# Side-chain variants of a nanobody against a Caulobacterales response regulator

The starting design is a nanobody (VHH) modelled against a response regulator from Caulobacterales, where it sits across a helix and the neighbouring loops. All structures and binding effects described here are computed, and none has been measured.

Target sequence, possibly a single domain: MGWALGRHVLIIEDEALISIEIEALLSDQGFESFDWATSPRQALQCAKDHRPDLITADLRILDGTGLEAVDAILAEMADIPVVFVTANSDMLNGQSQFPVVTKPIMPAQLTAACQRVCQQAGV

Starting nanobody: QVQLVESGGGLVQAGGSLRLSCAASGFTGRIALMGWYRQAPGKQRELVAAIIFNLFTNYADFVKGRFTISRGNAKNTVYLQMNSLSVEDTAVYYCATADELPDFTDAFDYWGQGTQVTVSS

Predicted structure:
């Protein structure tokens, strides 16, 4: 539980019900601050306005991809933990430093992935 | 005008190493998907490695950890570090790109002219 306390999350997702679900699961883990973004441009602006301690990102969003959003953010603000949450994990069959959680979201899988990346980054 | 220029090919002894580079120009912004294909004489072109931004890499099974794909942070340049080369790696190596991620069904839109890699025993 200490790994999440007082931490800020950026949720990059264009479906509001999924954003609500992710926020609820992470709030149960102790995260208390959240921003939502539905596009790569909005995601970058949110991150610049309030640097996240964790990013969750869907692959497909409005006007682009969560991959594009995360790439842009990390280019400016390195060393932010990221978890991808997506329905289309087959194209991501490869090596990544970031875990991928497939939809439908299994709470334990999301929680474990977020905990792993936050602890590895010393959040 | 989109242009892909490969470099770094050549003749190398088995067990040796080469580093291929591909510079992409004519694109606006960062290219989402870049990759390397190869084609040996009499064989079909096959994927060697692909990279999505600096976030995900994918390798063909025959690579077996010997090759590493990478790219520069600010440039649309992709690299292929090839180690432990064998005669079976002899081929023309092609750089390929797509500037947007499609529906993940038709990934590469642009291709280079290729660079020859020859591995001698």

Numbering is sequential along each chain and follows no antibody scheme. The binder's CDR2 supplies most of the interface: Phe53, Leu55 and Phe56 gather around target Leu67, and Thr57 hydrogen-bonds to the backbone of target Gln95. Arg30 in CDR1 forms a salt bridge with target Asp71. In CDR3, Asp103 pairs with target Arg60, and Phe104 rests on target Leu59 and Met91.

Each step mutates the best design so far, called the reference, and is compared with it. Mutations are always in the binder and are carried forward only when a variant becomes the reference.

## CDR3 packing and the CDR2 backbone contact

Step 1 makes Phe104Leu, replacing the ring that lies against target Leu59 and Met91. The mutation is predicted to be harmless, with no clear gain. Leucine only grazes Met91, while binder Leu55 gains a backbone hydrogen bond with target Gln97, which may offset the lost packing.

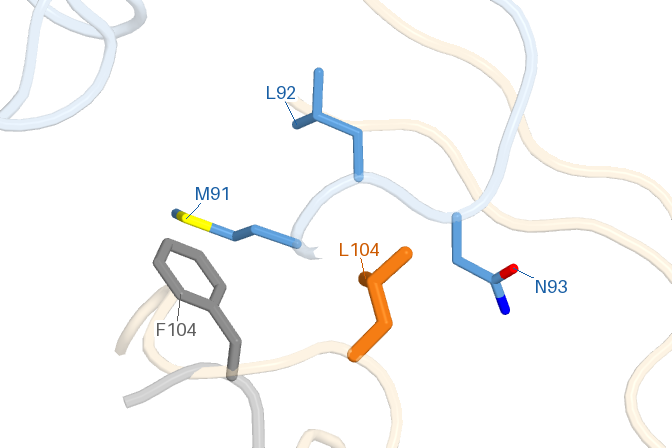
Phe104Leu near target Met91, Leu92 and Asn93, with the old side chain in gray, the new one in orange and target residues in blue. These views use one predicted model apiece and draw its polar contacts as dashes; the text follows the consensus of the predictions, so the two can differ.

Step 2, Thr57Ser, alters a residue that bonds to the backbone of target Gln95 through both its main chain and its side chain. The predicted effect is neutral. Serine keeps only the main-chain bond, suggesting that the side-chain bond adds little.

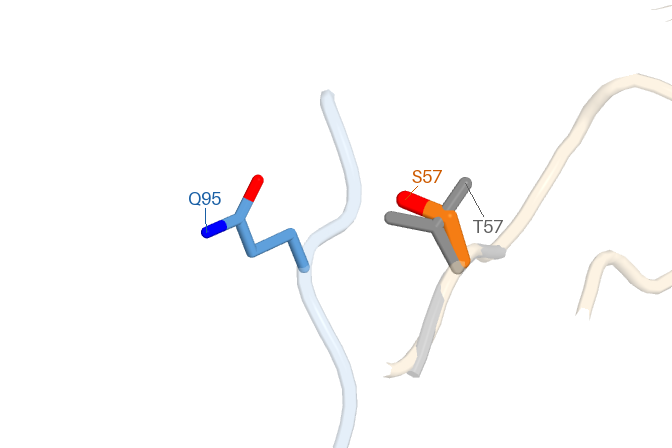
Thr57Ser beside target Gln95.

## CDR2 on the target helix, with neighbouring CDR3 positions

Step 3 combines Phe53Lys, Pro102Tyr and Phe104Met. Phe53 covers target Leu67, Glu68 and Asp71, Pro102 brushes target Arg60, and Phe104 meets target Leu59 and Met91. The set is predicted to be very harmful, and no reliable pose emerges. Lysine might complement the acidic residues but probably covers Leu67 less well than a ring, although its effect is not isolated.

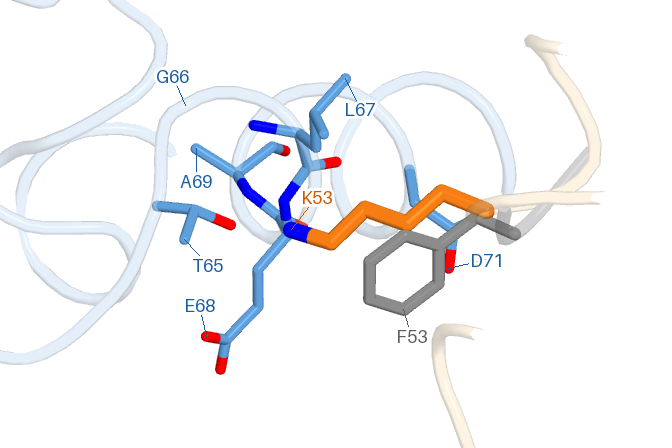
Phe53Lys overlaid on the reference pose, near target Leu67, Glu68 and Asp71.

Step 4 introduces Phe53Met, Phe56Leu and Asp103Tyr. These replace the ring on the target helix, the ring contacting target Leu67, Phe84, Leu92, Ser96 and Val100, and the salt-bridge partner of target Arg60. Together they are predicted to be severely harmful. The binder cannot be placed with confidence, perhaps because too much of the interface is disturbed at once.

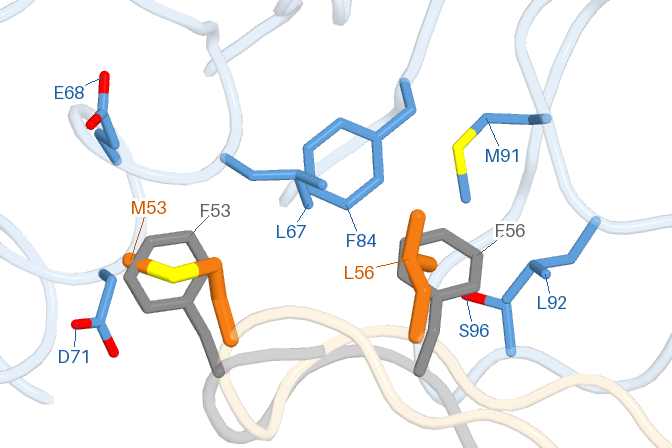
Phe53Met and Phe56Leu with target Leu67, Asp71, Phe84 and Leu92.

In step 5, Phe56Leu accompanies Leu55Arg and Tyr59Trp. Leu55 nestles among target Leu67, Val70, Asp71 and Phe98, Phe56 occupies the adjoining patch, and binder Tyr59 just reaches target Gln95. The prediction is strongly harmful, with no dependable binding mode. Placing a charged arginine in largely nonpolar surroundings is a plausible cause, though the other mutations may contribute.

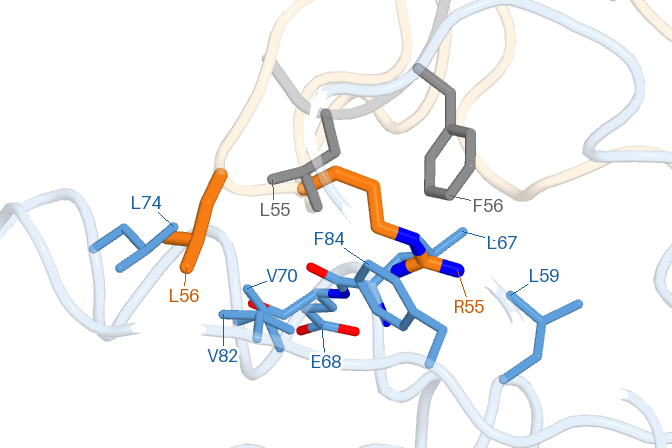
Leu55Arg and Phe56Leu overlaid on the reference pose, near target Leu67, Val70, Leu74 and Phe84.

Step 6 makes Leu55Ser alone. Besides its packing around target Val70 and Phe98, the leucine makes a backbone hydrogen bond to target Ser96. This single mutation is predicted to be very harmful and leaves the pose uncertain. Serine retains the same backbone groups, so the likely loss is the nonpolar bulk that fills the site.

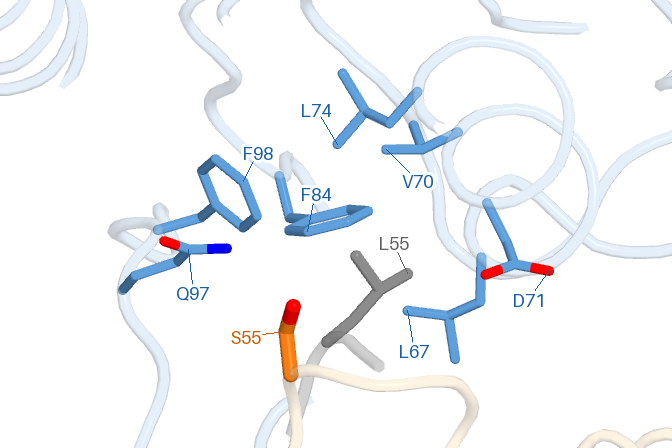
Leu55Ser overlaid on the reference pose, among target Leu67, Val70, Asp71 and Phe98.

Step 7 brings together Ile52Val, Phe53Tyr and Leu101Val. Phe53 lies on the target helix, while Ile52 and Leu101 lightly touch target Leu67 and Met91, with Leu101 also near target Thr65. The combination is predicted to be harmless, and the starting design remains the reference. Tyr53 keeps the helix contacts, Val52 grazes Leu67, and Val101 has no stable partner. Binder Phe56 loses target Val100 and binder Phe104 loses target Leu59, apparently at little net cost.

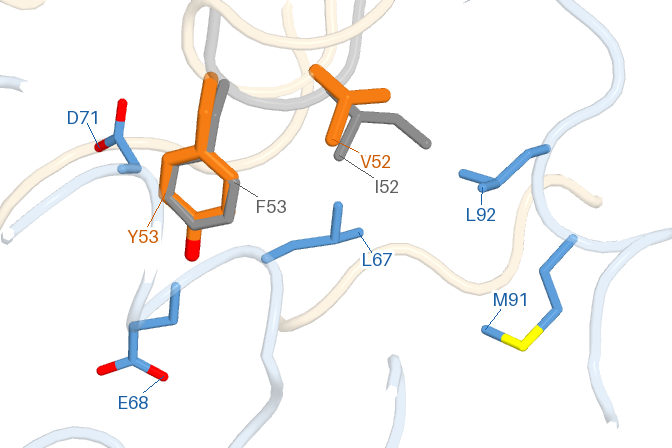
Phe53Tyr and Ile52Val with target Leu67, Glu68, Asp71 and Met91.

Step 8 pairs Phe53Tyr, again on the helix, with Asp106Leu, at a position lacking any persistent target contact. The pair is predicted to be very helpful, and the variant becomes the reference. Tyr53 has the same partners as phenylalanine, and Leu106 also makes no lasting contact. Elsewhere, binder Ile52 now packs against target Leu92, and binder Leu55 and Asn58 bond to the backbones of target Gln97 and Asn93, respectively. Binder Phe104 leaves target Met91. An adjustment of the loops may explain the gain, but neither mutation is tested alone.

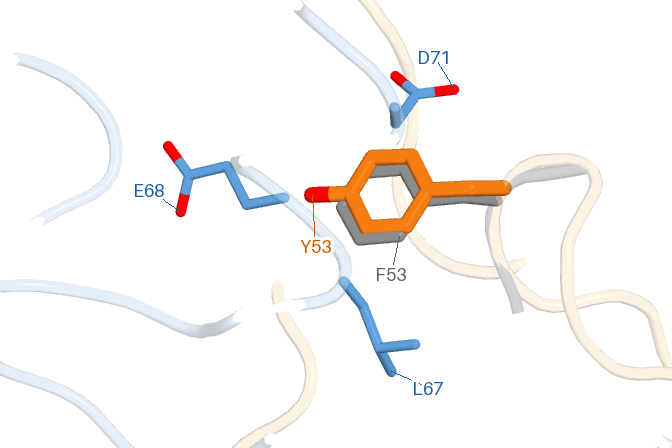
Phe53Tyr against target Leu67, Glu68 and Asp71.

## CDR3 near target Leu59 and Arg60

Step 9 makes Asp103Gly and Phe104Met. In the new reference, Asp103 only skims target Arg60, and Phe104 contacts target Leu59, Arg60, Thr65, Asp90 and Leu92. The change is predicted to be neutral. Gly103 bonds to Arg60 through its backbone, and Met104 retains Leu59, Thr65 and Leu92. Neither the acid nor the ring appears essential here.

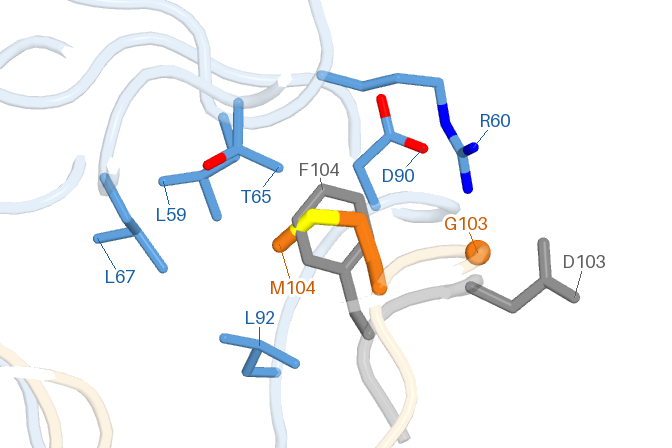
Asp103Gly and Phe104Met with target Leu59, Arg60, Thr65 and Leu92.

Step 10, Phe104Tyr, adds a hydroxyl to the ring lying between target Leu59 and Leu92. It is predicted to be harmful. Tyrosine bonds to the Leu59 backbone and packs against target Leu59, Thr65 and Leu67, but gives up target Arg60, Asp90 and Leu92. Binder Ile52 also shifts from Leu92 to Leu67. The new hydrogen bond seems not to repay the displaced packing.

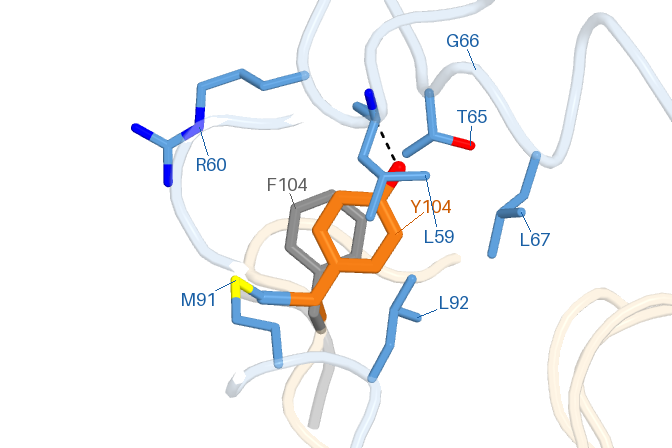
Phe104Tyr with target Leu59, Arg60, Thr65 and Leu67.

Step 11 combines Phe104Trp, in that same site, with Phe56Val, which removes a ring touching target Leu67, Phe84, Leu92 and Ser96. The predicted effect is harmful. Trp104 contacts target Leu59, Arg60, Thr65, Leu67 and Met91, while Val56 reaches only target Gly94 and Ser96. The bulky indole may alter how both loops sit, although this step cannot separate the mutations.

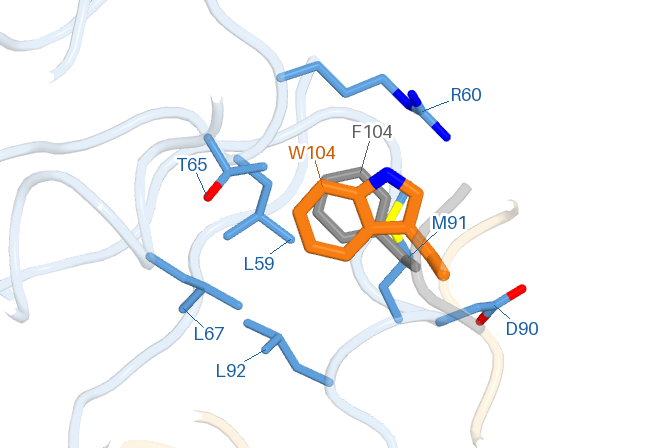
Phe104Trp with target Leu59, Arg60, Thr65, Leu67 and Met91.

## CDR2 along the target loop around Gln95

Step 12 introduces Leu55Pro and Thr57Asp. Leu55 lies against target Leu67, Val70 and Phe98 and pairs its backbone with target Gln97, as Thr57 does with target Gln95. The mutations are predicted to be severely harmful, and no trustworthy pose results. Proline lacks an amide hydrogen and restricts the backbone, so it may break this pairing. The added charge could also matter.

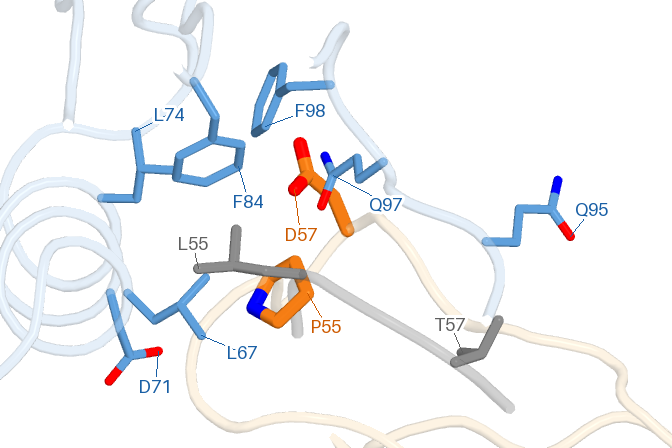
Leu55Pro and Thr57Asp overlaid on the reference pose, near target Leu67, Gln95, Gln97 and Phe98.

Step 13 makes Phe56Val alone, shortening the side chain that spans target Leu67, Phe84, Leu92 and Ser96. It is predicted to be harmless. Valine loses Phe84 but keeps the others and adds target Gly94, while binder Phe104 trades target Asp90 and Leu92 for Leu67 and Met91. A smaller nonpolar residue seems sufficient, which points to tryptophan, alone or together with valine, as the problem in step 11.

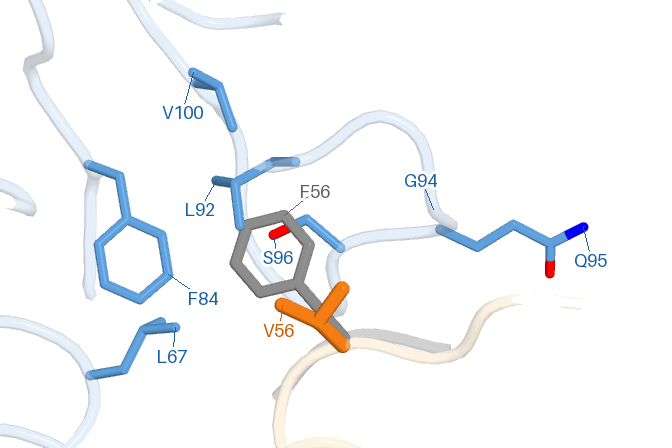
Phe56Val with target Leu67, Phe84, Leu92, Gly94 and Ser96.

Step 14 combines Phe56Thr, Thr57Gly and Asp103Val. The original residues provide, respectively, packing around target Leu67 and Leu92, the backbone bond to target Gln95, and a glancing contact with target Arg60. The set is predicted to be very harmful, leaving the binder without a well-defined placement. A polar residue at 56 beside a flexible glycine may destabilize the CDR2 contact, but the individual effects are unresolved.

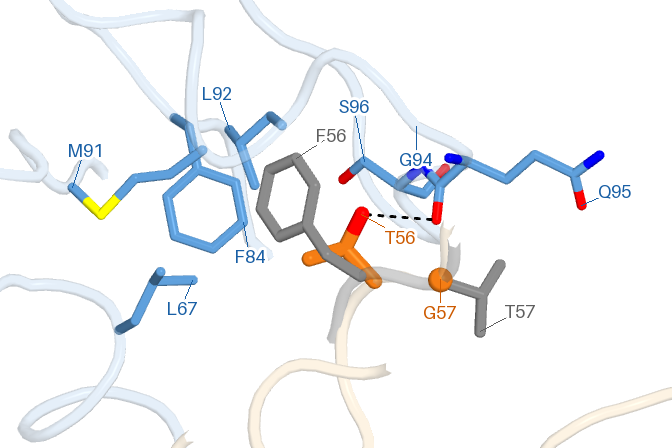
Phe56Thr and Thr57Gly with target Leu67, Phe84, Leu92 and Gln95.

## Around target Leu92 and the interface rim

Step 15 applies Phe104Leu to the current reference, where the ring contacts target Leu59, Arg60, Thr65, Asp90 and Leu92. Here the mutation is predicted to be helpful, and the variant becomes the reference. Leucine keeps all these partners except Leu92. Its compact shape may fit better, though the contacts alone do not explain the gain. The same mutation is neutral in step 1, where it makes little contact, so its value appears to depend on the surrounding sequence.

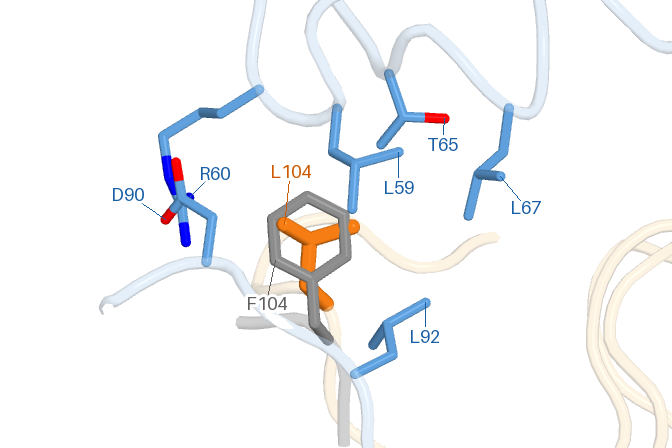
Phe104Leu with target Leu59, Arg60, Thr65 and Asp90.

Step 16 makes Ile31Val, Ile52Val and Asp99Glu. Ile52 now only brushes target Leu67 and Leu92, and the other two residues have no consistent target partner. The combination is predicted to be helpful, and all three mutations pass into the reference. Val52 grazes Leu67, Val31 and Glu99 make no stable contact, and binder Leu101 gains packing against Leu92. A subtle repacking may be responsible, but no single mutation can be credited.

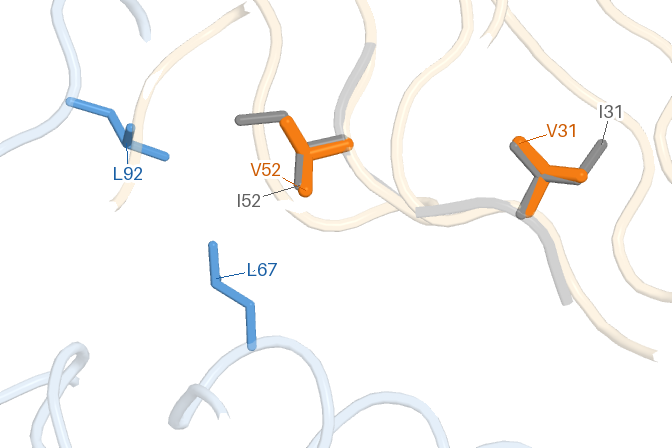
Ile52Val and Ile31Val, shown with target Leu67 and Leu92.

Step 17, Val52Tyr, enlarges a residue in marginal contact with target Leu67. The mutation is predicted to be harmful. Tyrosine packs against target Leu67 and Leu92, while binder Leu101 loses its hold on Leu92. The ring probably competes with CDR3 for the same space, so extra contact at one position comes at a neighbour's expense.

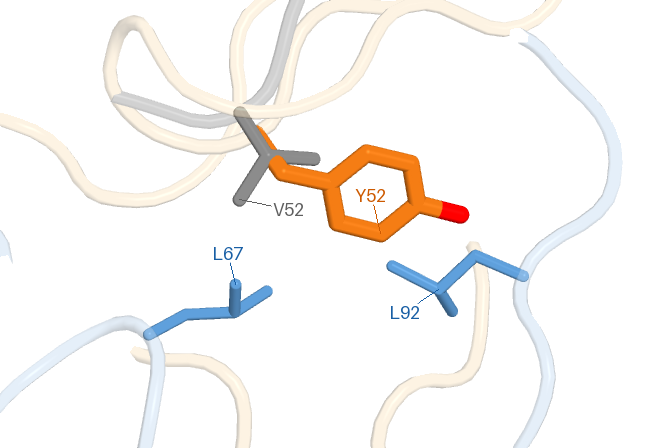
Val52Tyr with target Leu67 and Leu92.

Step 18 makes Glu99Arg and Glu100Asp, at CDR3 positions that do not steadily engage the target. The pair is predicted to be harmless, and the reference is unchanged. Neither new residue finds a lasting target partner, which probably explains why even a charge reversal is tolerated.

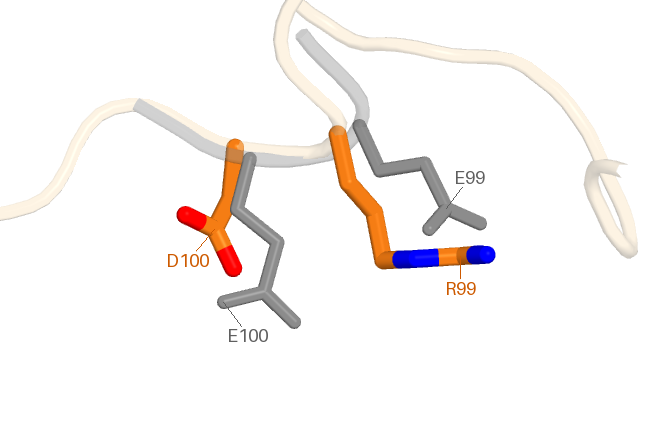
Glu99Arg and Glu100Asp, with no target residue close enough to be drawn.

## The whole interface

The best design overall is the variant from step 16, which is predicted to be a large improvement on the start. It carries Ile31Val, Ile52Val, Phe53Tyr, Asp99Glu, Phe104Leu and Asp106Leu.

Final nanobody: QVQLVESGGGLVQAGGSLRLSCAASGFTGRVALMGWYRQAPGKQRELVAAIVYNLFTNYADFVKGRFTISRGNAKNTVYLQMNSLSVEDTAVYYCATAEELPDLTLAFDYWGQGTQVTVSS

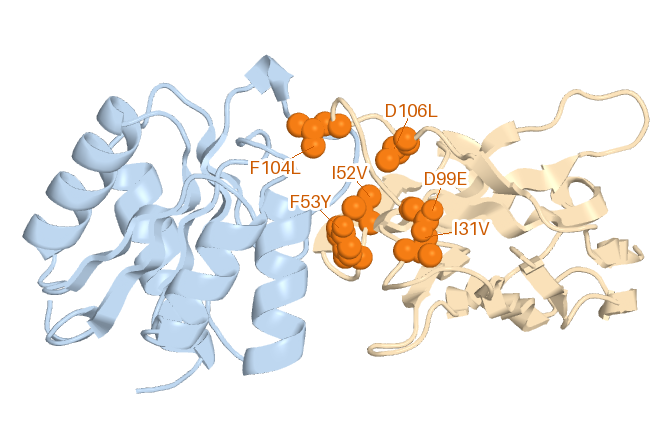
The final complex, with the target in pale blue, the binder in pale orange and side chains that differ from the start as orange spheres.

The predictions favor a binder whose CDR2 covers the nonpolar surface around target Leu67 and hydrogen-bonds to the adjacent loop. Binder Leu55 is the clearest requirement, filling the site formed by target Leu67, Val70 and Phe98. Binder position 53 suits an aromatic ring, either phenylalanine or tyrosine, and position 56 suits a nonpolar side chain, which can be as small as valine. In the confidently modelled final complex, binder Leu55, Thr57 and Asn58 bond to the backbones of target Gln97, Gln95 and Asn93, respectively, and binder Arg30, never varied, keeps its salt bridge with target Asp71.

In CDR3, the predictions favor a medium-sized nonpolar residue at 104, with leucine best among those tried against target Leu59, Arg60, Thr65 and Asp90. A small aliphatic residue at binder position 52 appears to leave room for Leu101 to reach target Leu92. Binder positions 99, 100 and 103 tolerate some variation.

The predictions disfavor tyrosine at 52 or 104, and probably tryptophan at 104. They weigh most heavily against serine at 55, and against combinations that put arginine or proline there, remove the ring at 53, or make positions 56 and 57 more polar and flexible.